The starting design is a 67-residue minibinder against a DNA-binding MarR family transcriptional regulator from Actinomycetes.

Target sequence: MDDGESLSEAFWGVARRLRHLNRQTMAPWDVTPGMWRALNALVDNGPIRLGDLAEKLHIAPRSTTEVVDDLQQRGLVERHPDPADRRAILVGLTEAGHAAATAIQEARTAEAARFFGALSPSDRDDLSRILHGLARD

Starting design: GYSEAIRRALRILAEFVDLRQRAANAKNPEDRERLIAEIRRLIEGTDSPSVVRYIRRRFERFLRRHQ

Folding the sequences together gives this model.
Amino acid sequence: MDDGESLSEAFWGVARRLRHLNRQTMAPWDVTPGMWRALNALVDNGPIRLGDLAEKLHIAPRSTTEVVDDLQQRGLVERHPDPADRRAILVGLTEAGHAAATAIQEARTAEAARFFGALSPSDRDDLSRILHGLARD
Amino acid sequence: GYSEAIRRALRILAEFVDLRQRAANAKNPEDRERLIAEIRRLIEGTDSPSVVRYIRRRFERFLRRHQ
Repeated sequence: MDDGESLSEAFWGVARRLRHLNRQTMAPWDVTPGMWRALNALVDNGPIRLGDLAEKLHIAPRSTTEVVDDLQQRGLVERHPDPADRRAILVGLTEAGHAAATAIQEARTAEAARFFGALSPSDRDDLSRILHGLARD
Repeated sequence: GYSEAIRRALRILAEFVDLRQRAANAKNPEDRERLIAEIRRLIEGTDSPSVVRYIRRRFERFLRRHQ
């Protein structure tokens, strides 16, 4: 048995579990992973133009517009004119958007703590070191 | 740090999520209808247009699934 192949299978097994937990964490808020990435980017960088948001998300502008449309329909974001350039449109979080983003981040933090809390502090430190080392290259 | 308006929105959203879950899990129609009425009162008492829009959309979807 190839030890590298076995490790790869174990890693993807854990990754699938984490993806499932992240999806479950966001489900009560009716926010998909794509919507979450956009909400989170707007917490850090908003209000910003759609093109700038697309760049931060590393996705096509059309995909960004679709996500923003979905979020706007839900009442989580809004568009408004850029005061510095009335032809430009900015996207920003509404009060509901800020609240939802905050609640989701708190839930994600709690879920991560539970997931990794099964490890001893020593094992968690080792895992963090190993994963960061692998991600560097 | 968030403003008082955002803290109010958090409390309202958390209450909505809780009431909806309890209504979904209700064992009898009387309890479900009581919880649905509580959600209507929550919406009625909410000032923020974006919070109302968010809750109302999700509440309407819930009602279609359970009515």

The binder rests its first and third helices on a mostly helical patch of the target. Helix 1 runs along the target's His98 to Glu106 and reaches Pro28 and Trp29. Binder Ser48, in a loop, hydrogen-bonds to target Glu95. Helix 3 covers the target's Thr94, Ala96 and Gln73 to Leu76, and forms salt bridges with its Asp30.

Every structure and outcome here is a computer prediction, not a laboratory measurement. Mutations are always in the binder, and each mutant is made from and compared with the current lead, initially the starting design.

Ser48Gln and Arg53Trp replace residues that hydrogen-bond to target Glu95 and touch target Gly75, respectively. What would you tell a colleague who asks about their effect on predicted binding?

Result: Binding is predicted to weaken, and the starting design stays. The mutant has no reliable placement on the target. Both side chains are bulkier and may crowd the site, but their effects cannot be separated.

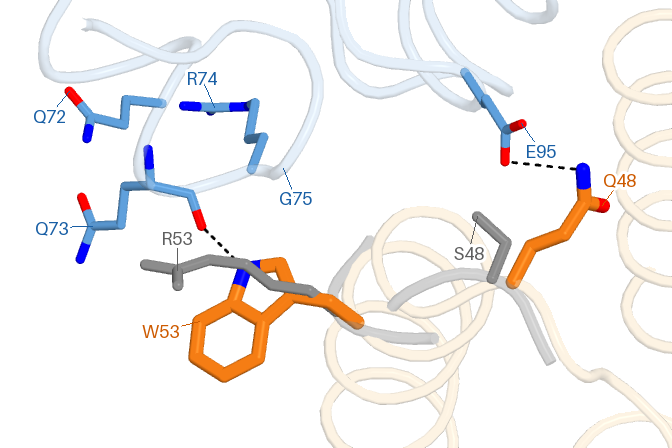
Arg53Trp and Ser48Gln near target Gly75 and Glu95, with old side chains gray, new ones orange and target residues blue. In every panel, a dashed line is a polar contact in that particular model; a bond that most other predictions lack is treated as absent in the text.

Should Leu10Tyr, Arg20Lys and Tyr54Phe go into affinity maturation? Leu10 touches target Ala99 and Ala103, and Arg20 hydrogen-bonds to the backbone of target Pro28. Tyr54 bonds to the target's Trp29 backbone and lies against its Arg74 and Leu76.

Result: Yes, predicted binding improves, and all three are carried forward. Tyr10 meets target Thr102, Ala103 and Glu106, hydrogen-bonding to the glutamate. Phe54 sits against target Trp29, Arg74 and Leu76, while Lys20 has no lasting contact. Binder Leu13 also reaches target Ala96. Tyrosine's longer reach and polar tip may help, though no mutation is isolated.

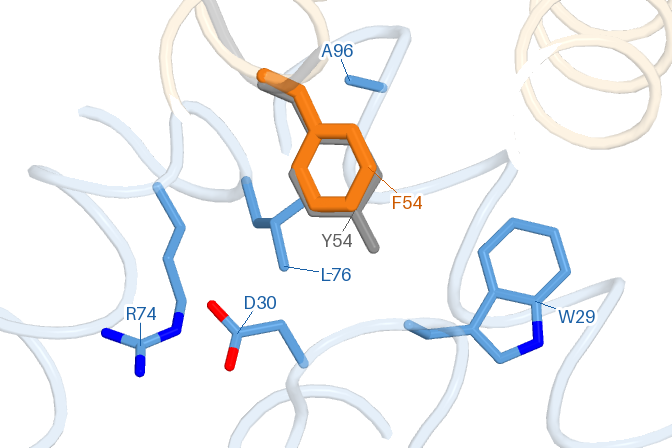
Tyr54Phe among target Trp29, Arg74 and Leu76.

Arg57 rests against target Gln73. Is the Arg57Gln mutant predicted to bind better or worse than the current lead?

Result: It is predicted to bind far better and becomes the lead. Gln57 hydrogen-bonds to the backbone of target Gln73. In the starting design, Arg57 lay close to the target's Arg74, so a neutral side chain probably also relieves repulsion between positive charges.

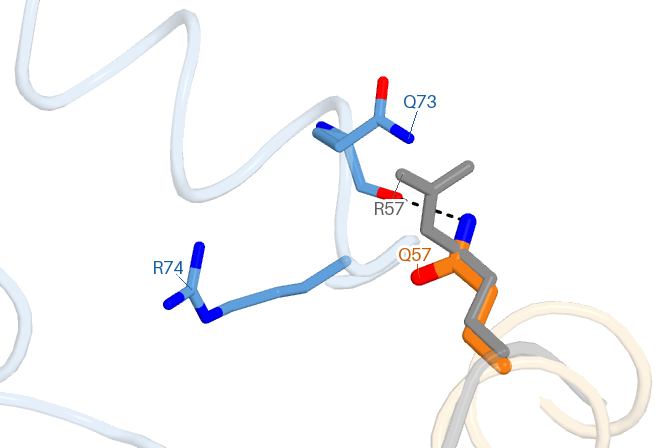
Arg57Gln beside target Gln73 and Arg74.

Arg61 forms a salt bridge with target Asp30. Hypothetically, what would Arg61Lys do to binding?

Result: Predicted binding is about the same, so Arg61 stays. Lysine keeps the salt bridge, and binder Leu13 picks up target Ala99 and Ala100. Either positive side chain appears to serve here.

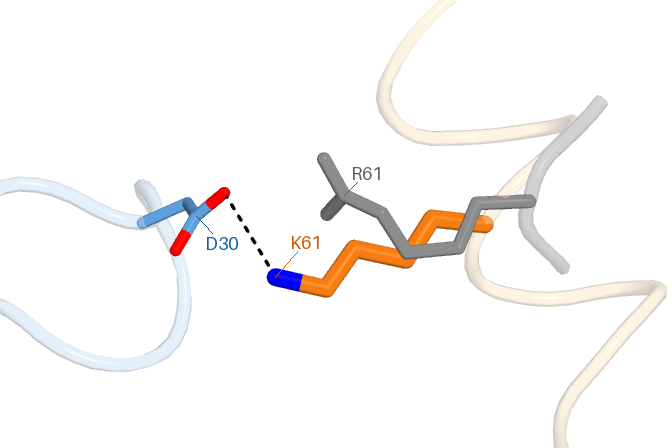
Arg61Lys beside target Asp30.

Is Ser48Asn worth making, given that the serine hydrogen-bonds to target Glu95?

Result: Probably not, since binding is predicted to fall. Asn48 keeps that bond. Elsewhere, binder Arg53 gains a bond to the target's Gln73 backbone, while binder Tyr2 loses one to target His98. The larger amide may shift the binder slightly, but the contacts give no clear explanation.

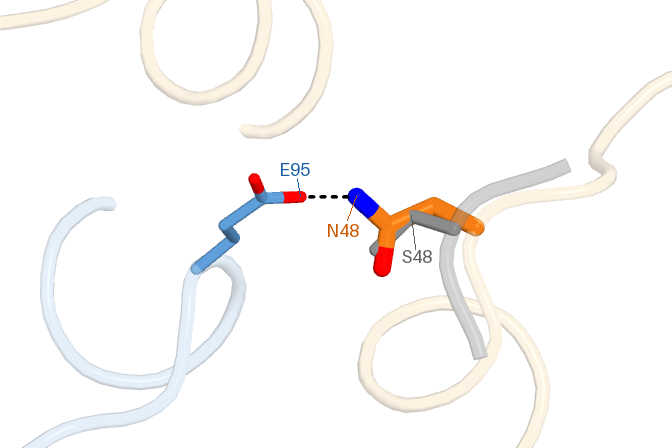
Ser48Asn beside target Glu95.

Ser50 touches target Thr94 and hydrogen-bonds to the backbone of target Ala96, which Val51 also touches. Arg58 forms a salt bridge with target Asp30, close to target Arg74. How will Ser50Leu, Val51Ala and Arg58Lys affect complex formation?

Result: It is predicted to be strongly disfavoured, and the lead stands. No dependable binding arrangement emerges. Leucine puts bulk in place of a hydroxyl and alanine offers less nonpolar surface, so either could disturb the fit around Ala96. The lysine may also contribute.

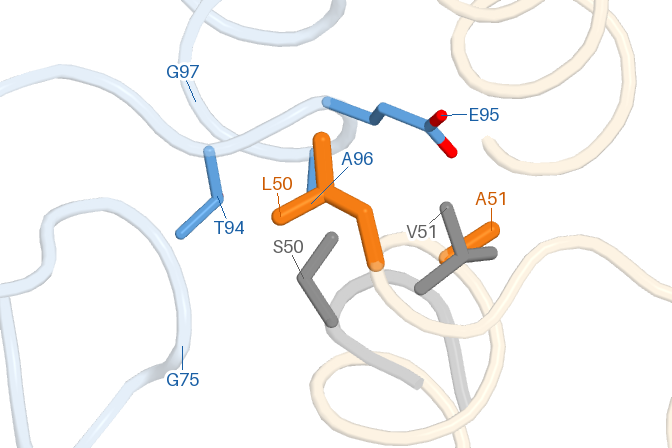
Ser50Leu and Val51Ala near target Thr94 and Ala96, with the mutant laid onto the lead's pose.

Leu13Phe, Ser48Ala and Arg53Tyr replace residues that meet target Ala96, Glu95 and Gly75, respectively. What would you tell a colleague to expect?

Result: Expect much weaker binding, so none is kept. The mutant's position on the target is uncertain. Alanine cannot make the serine's side-chain hydrogen bond, and two new rings may be hard to accommodate. Any of these could be responsible.

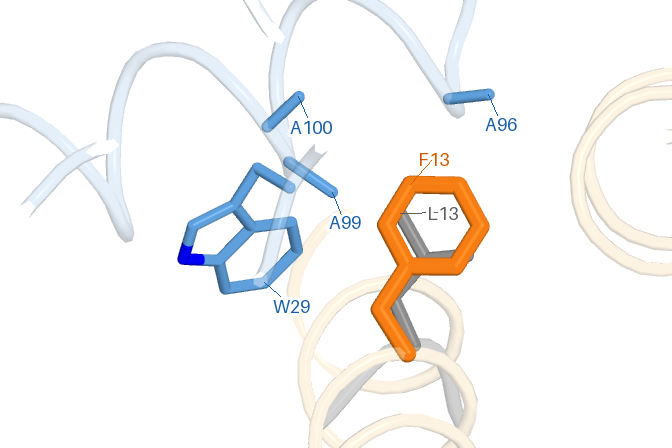
Leu13Phe near target Trp29, Ala96, Ala99 and Ala100.

Tyr10 lies on target Ala103 and hydrogen-bonds to target Glu106. Does Tyr10Trp belong in the next round?

Result: No, it is predicted to undermine binding severely. Trp10 touches target Ala99, Ala103 and Glu106, but the hydrogen bond is gone. A new bond from binder Arg53 to the target's Gln73 backbone does not compensate. This spot seems to suit tyrosine's narrower ring and well-placed hydroxyl.

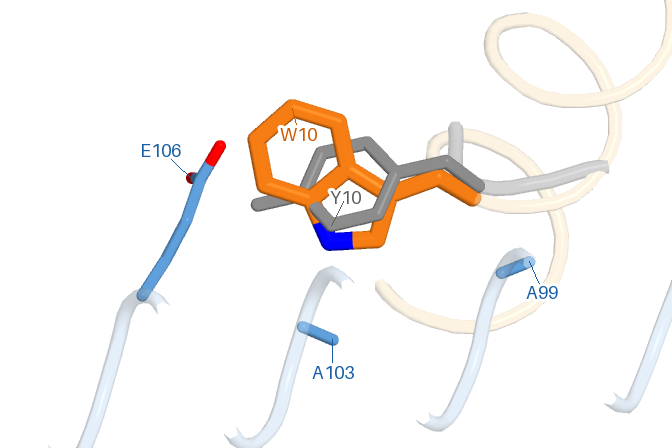
Tyr10Trp against target Ala99, Ala103 and Glu106.

Ile6 touches target His98, Leu13 touches target Ala96, and Phe54 sits among target Trp29, Arg74 and Leu76. How does a mutant with Ile6Met, Leu13Met and Phe54Ile compare with the current lead?

Result: It is predicted to be a much poorer binder and is set aside, with no trustworthy docked structure. All three positions remain hydrophobic, which suggests that shape matters too. Flexible methionines or the missing ring could be the cause.

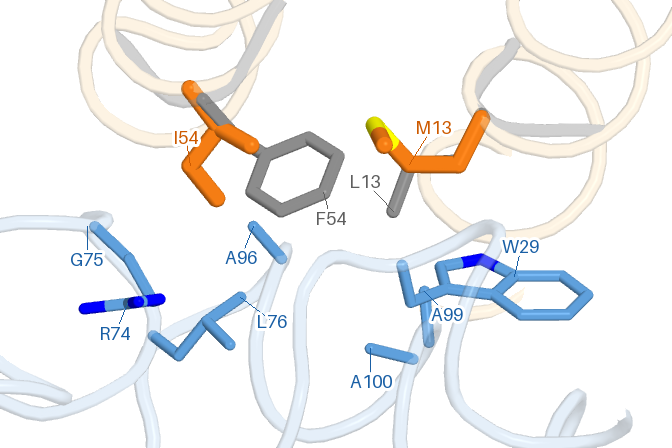
Phe54Ile and Leu13Met near target Trp29, Leu76 and Ala96, with the mutant laid onto the lead's pose.

Tyr2 leans on target His98 and hydrogen-bonds to it, while Ser48 bonds to target Glu95. How would Tyr2Leu with Ser48Asn affect the binder's hold on the target?

Result: The hold is predicted to weaken, so neither is kept. Leu2 makes no persistent contact, while Asn48 retains its bond. Ser48Asn is already unfavourable alone, so the cost of losing the tyrosine is unclear.

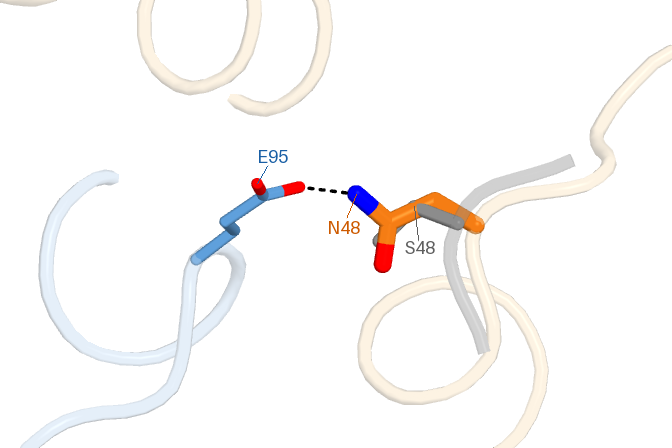
Ser48Asn next to target Glu95.

Are Tyr2His, Arg53Phe and Phe54Val worth trying? The old residues meet the target at His98, at Gly75, and at Trp29, Arg74 and Leu76, respectively.

Result: Probably not, as a steep fall in binding is predicted, and the mutant cannot be placed with confidence. Valine may be too short to span the target's Trp29 and Leu76. This is also another setback involving a ring at binder position 53, though always alongside other mutations.

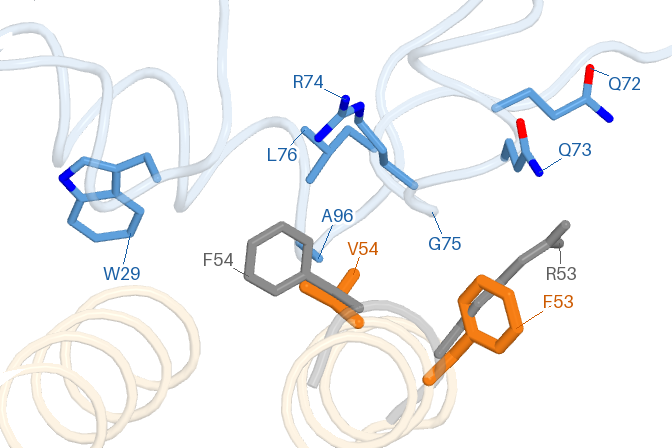
Phe54Val and Arg53Phe near target Trp29, Gly75 and Leu76.

Tyr10 touches target Ala103 and bonds to target Glu106, Arg53 touches target Gly75, and Gln57 bonds to the target's Gln73 backbone. What do you predict for Tyr10Trp, Arg53Thr and Gln57Asn together?

Result: Complex formation is predicted to suffer greatly, and the lead is unchanged. Thr53 and Asn57 preserve their contacts. Trp10 lies against target Thr102, Ala103 and Glu106, again without the hydrogen bond, and binder Arg61 comes near the like-charged target Arg74. Tyr10Trp causes a large drop alone and could account for this one.

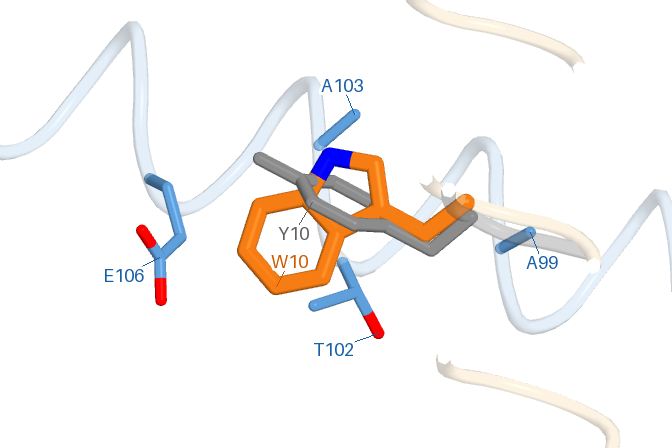
Tyr10Trp against target Thr102, Ala103 and Glu106.

Ala9 sits against target Glu95. A colleague asks whether Ala9Lys shifts predicted binding. What is your opinion?

Result: Predicted binding is far weaker, and Ala9 stays. No convincing bound arrangement is found. A lysine beside a glutamate suggests a salt bridge, but there is probably too little room here for a long side chain.

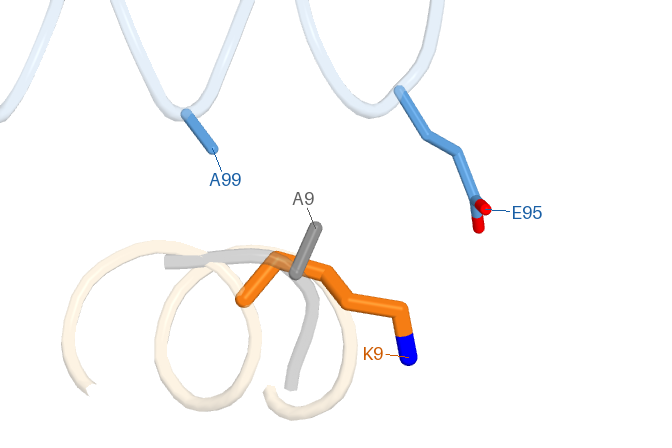
Ala9Lys near target Glu95 and Ala99.

Ile6 rests on target His98. Should Ile6Asn be taken forward?

Result: No, it is predicted to cost a great deal of binding. Asn6 still touches His98, but binder Tyr2 loses its bond to that histidine and binder Arg53 loses target Gly75. A polar amide is probably a poor substitute for the branched nonpolar side chain that helps seat helix 1.

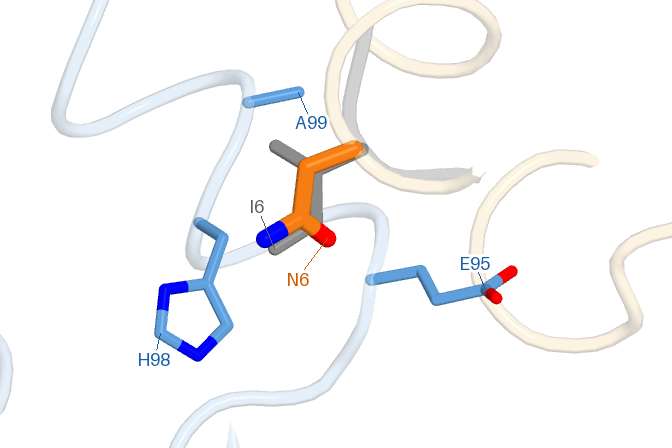
Ile6Asn beside target His98.

Ser50 touches target Thr94 and hydrogen-bonds to the target's Ala96 backbone. Is Ser50Ala a better or poorer binder in the prediction?

Result: It is predicted to be far poorer, with no well-defined position on the target, so Ser50 stays. Alanine removes only the hydroxyl, which suggests that the bond to the target backbone is an anchor. That would also fit the setback involving Ser50Leu.

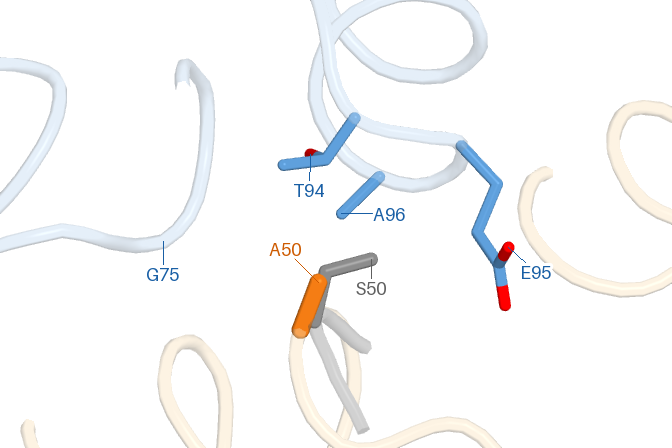
Ser50Ala near target Thr94 and Ala96.

Gln57 bonds to the target's Gln73 backbone. Arg58 forms a salt bridge with target Asp30 but lies near target Arg74. What would Gln57Val with Arg58Gln do to binding?

Result: Predicted binding improves, and both enter the lead. Val57 only grazes Gln73, whose backbone now bonds to binder Arg53. Gln58 touches Asp30 and hydrogen-bonds to it. Removing another positive charge near Arg74 may help, although binder Arg61 is now close to it and neither mutation is isolated. The bond from position 57 appears dispensable in this combination.

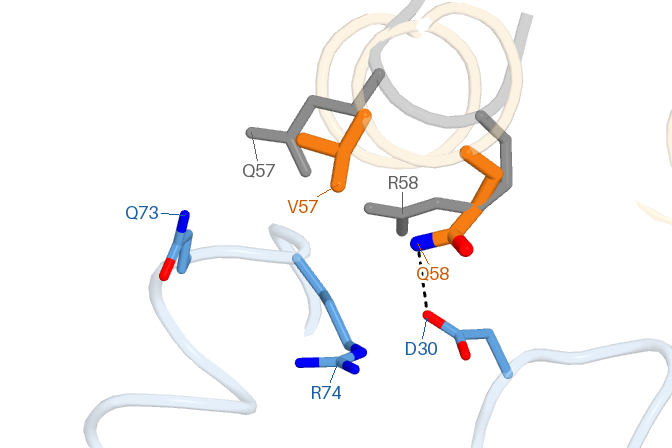
Arg58Gln and Gln57Val near target Asp30, Gln73 and Arg74.

Ala14 makes only glancing contact with target Trp29. Is Ala14Lys worth making?

Result: Probably yes. A gain in binding is predicted, and the mutation is kept. Lys14 lies against Trp29. Its long hydrocarbon stem can plausibly cover part of the ring while the charged tip stays exposed to water.

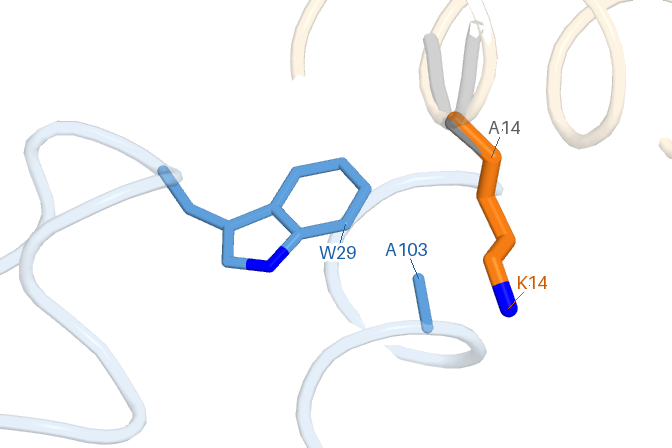
Ala14Lys beside target Trp29 and Ala103.

This last mutant is the best design overall. It differs from the start by Leu10Tyr, Ala14Lys, Arg20Lys, Tyr54Phe, Arg57Val and Arg58Gln. Its interface is modelled with confidence, and it is predicted to bind far better than the starting design.

Final design: GYSEAIRRAYRILKEFVDLKQRAANAKNPEDRERLIAEIRRLIEGTDSPSVVRFIRVQFERFLRRHQ

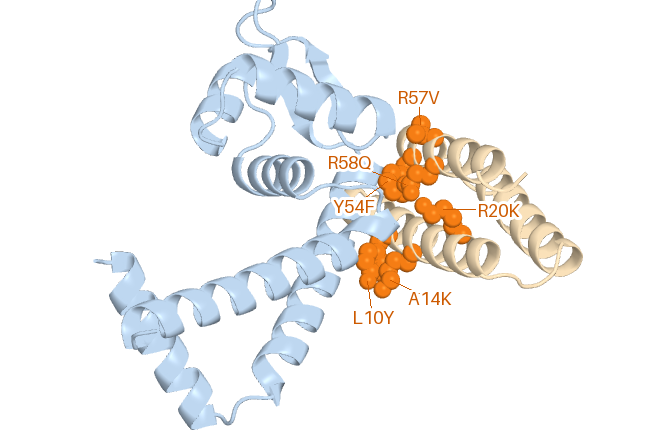
The whole final complex, with the target pale blue, the binder pale orange and side chains that differ from the start as orange spheres.

On helix 1, the predictions favor tyrosine at binder position 10, bonding to target Glu106, and nonpolar Ile6 against target His98, with binder Tyr2 alongside. They favor a small residue at position 9 and lysine's reach at position 14. The target's Trp29 is covered by binder Leu13, Lys14, Val17 and Phe54, with Leu13 also lying over target Ala96, Ala99 and Ala100. Leu13 and Phe54 are best retained, although their replacements appear only in combinations.

In the loop and helix 3, the predictions favor serines at binder positions 48 and 50, bonding to target Glu95 and the target's Ala96 backbone. The best design keeps Arg53 for backbone bonds to target Gln72 and Gln73, and has neutral residues at 57 and 58 near target Arg74. Arginine or lysine at 61 can pair with target Asp30. The changes to avoid are tryptophan at 10, lysine at 9, asparagine at 6 or 48, loss of the hydroxyl at 50 and a return to arginine at 57. With less certainty, the predictions also argue against adding a ring at 53 or removing the one at 54.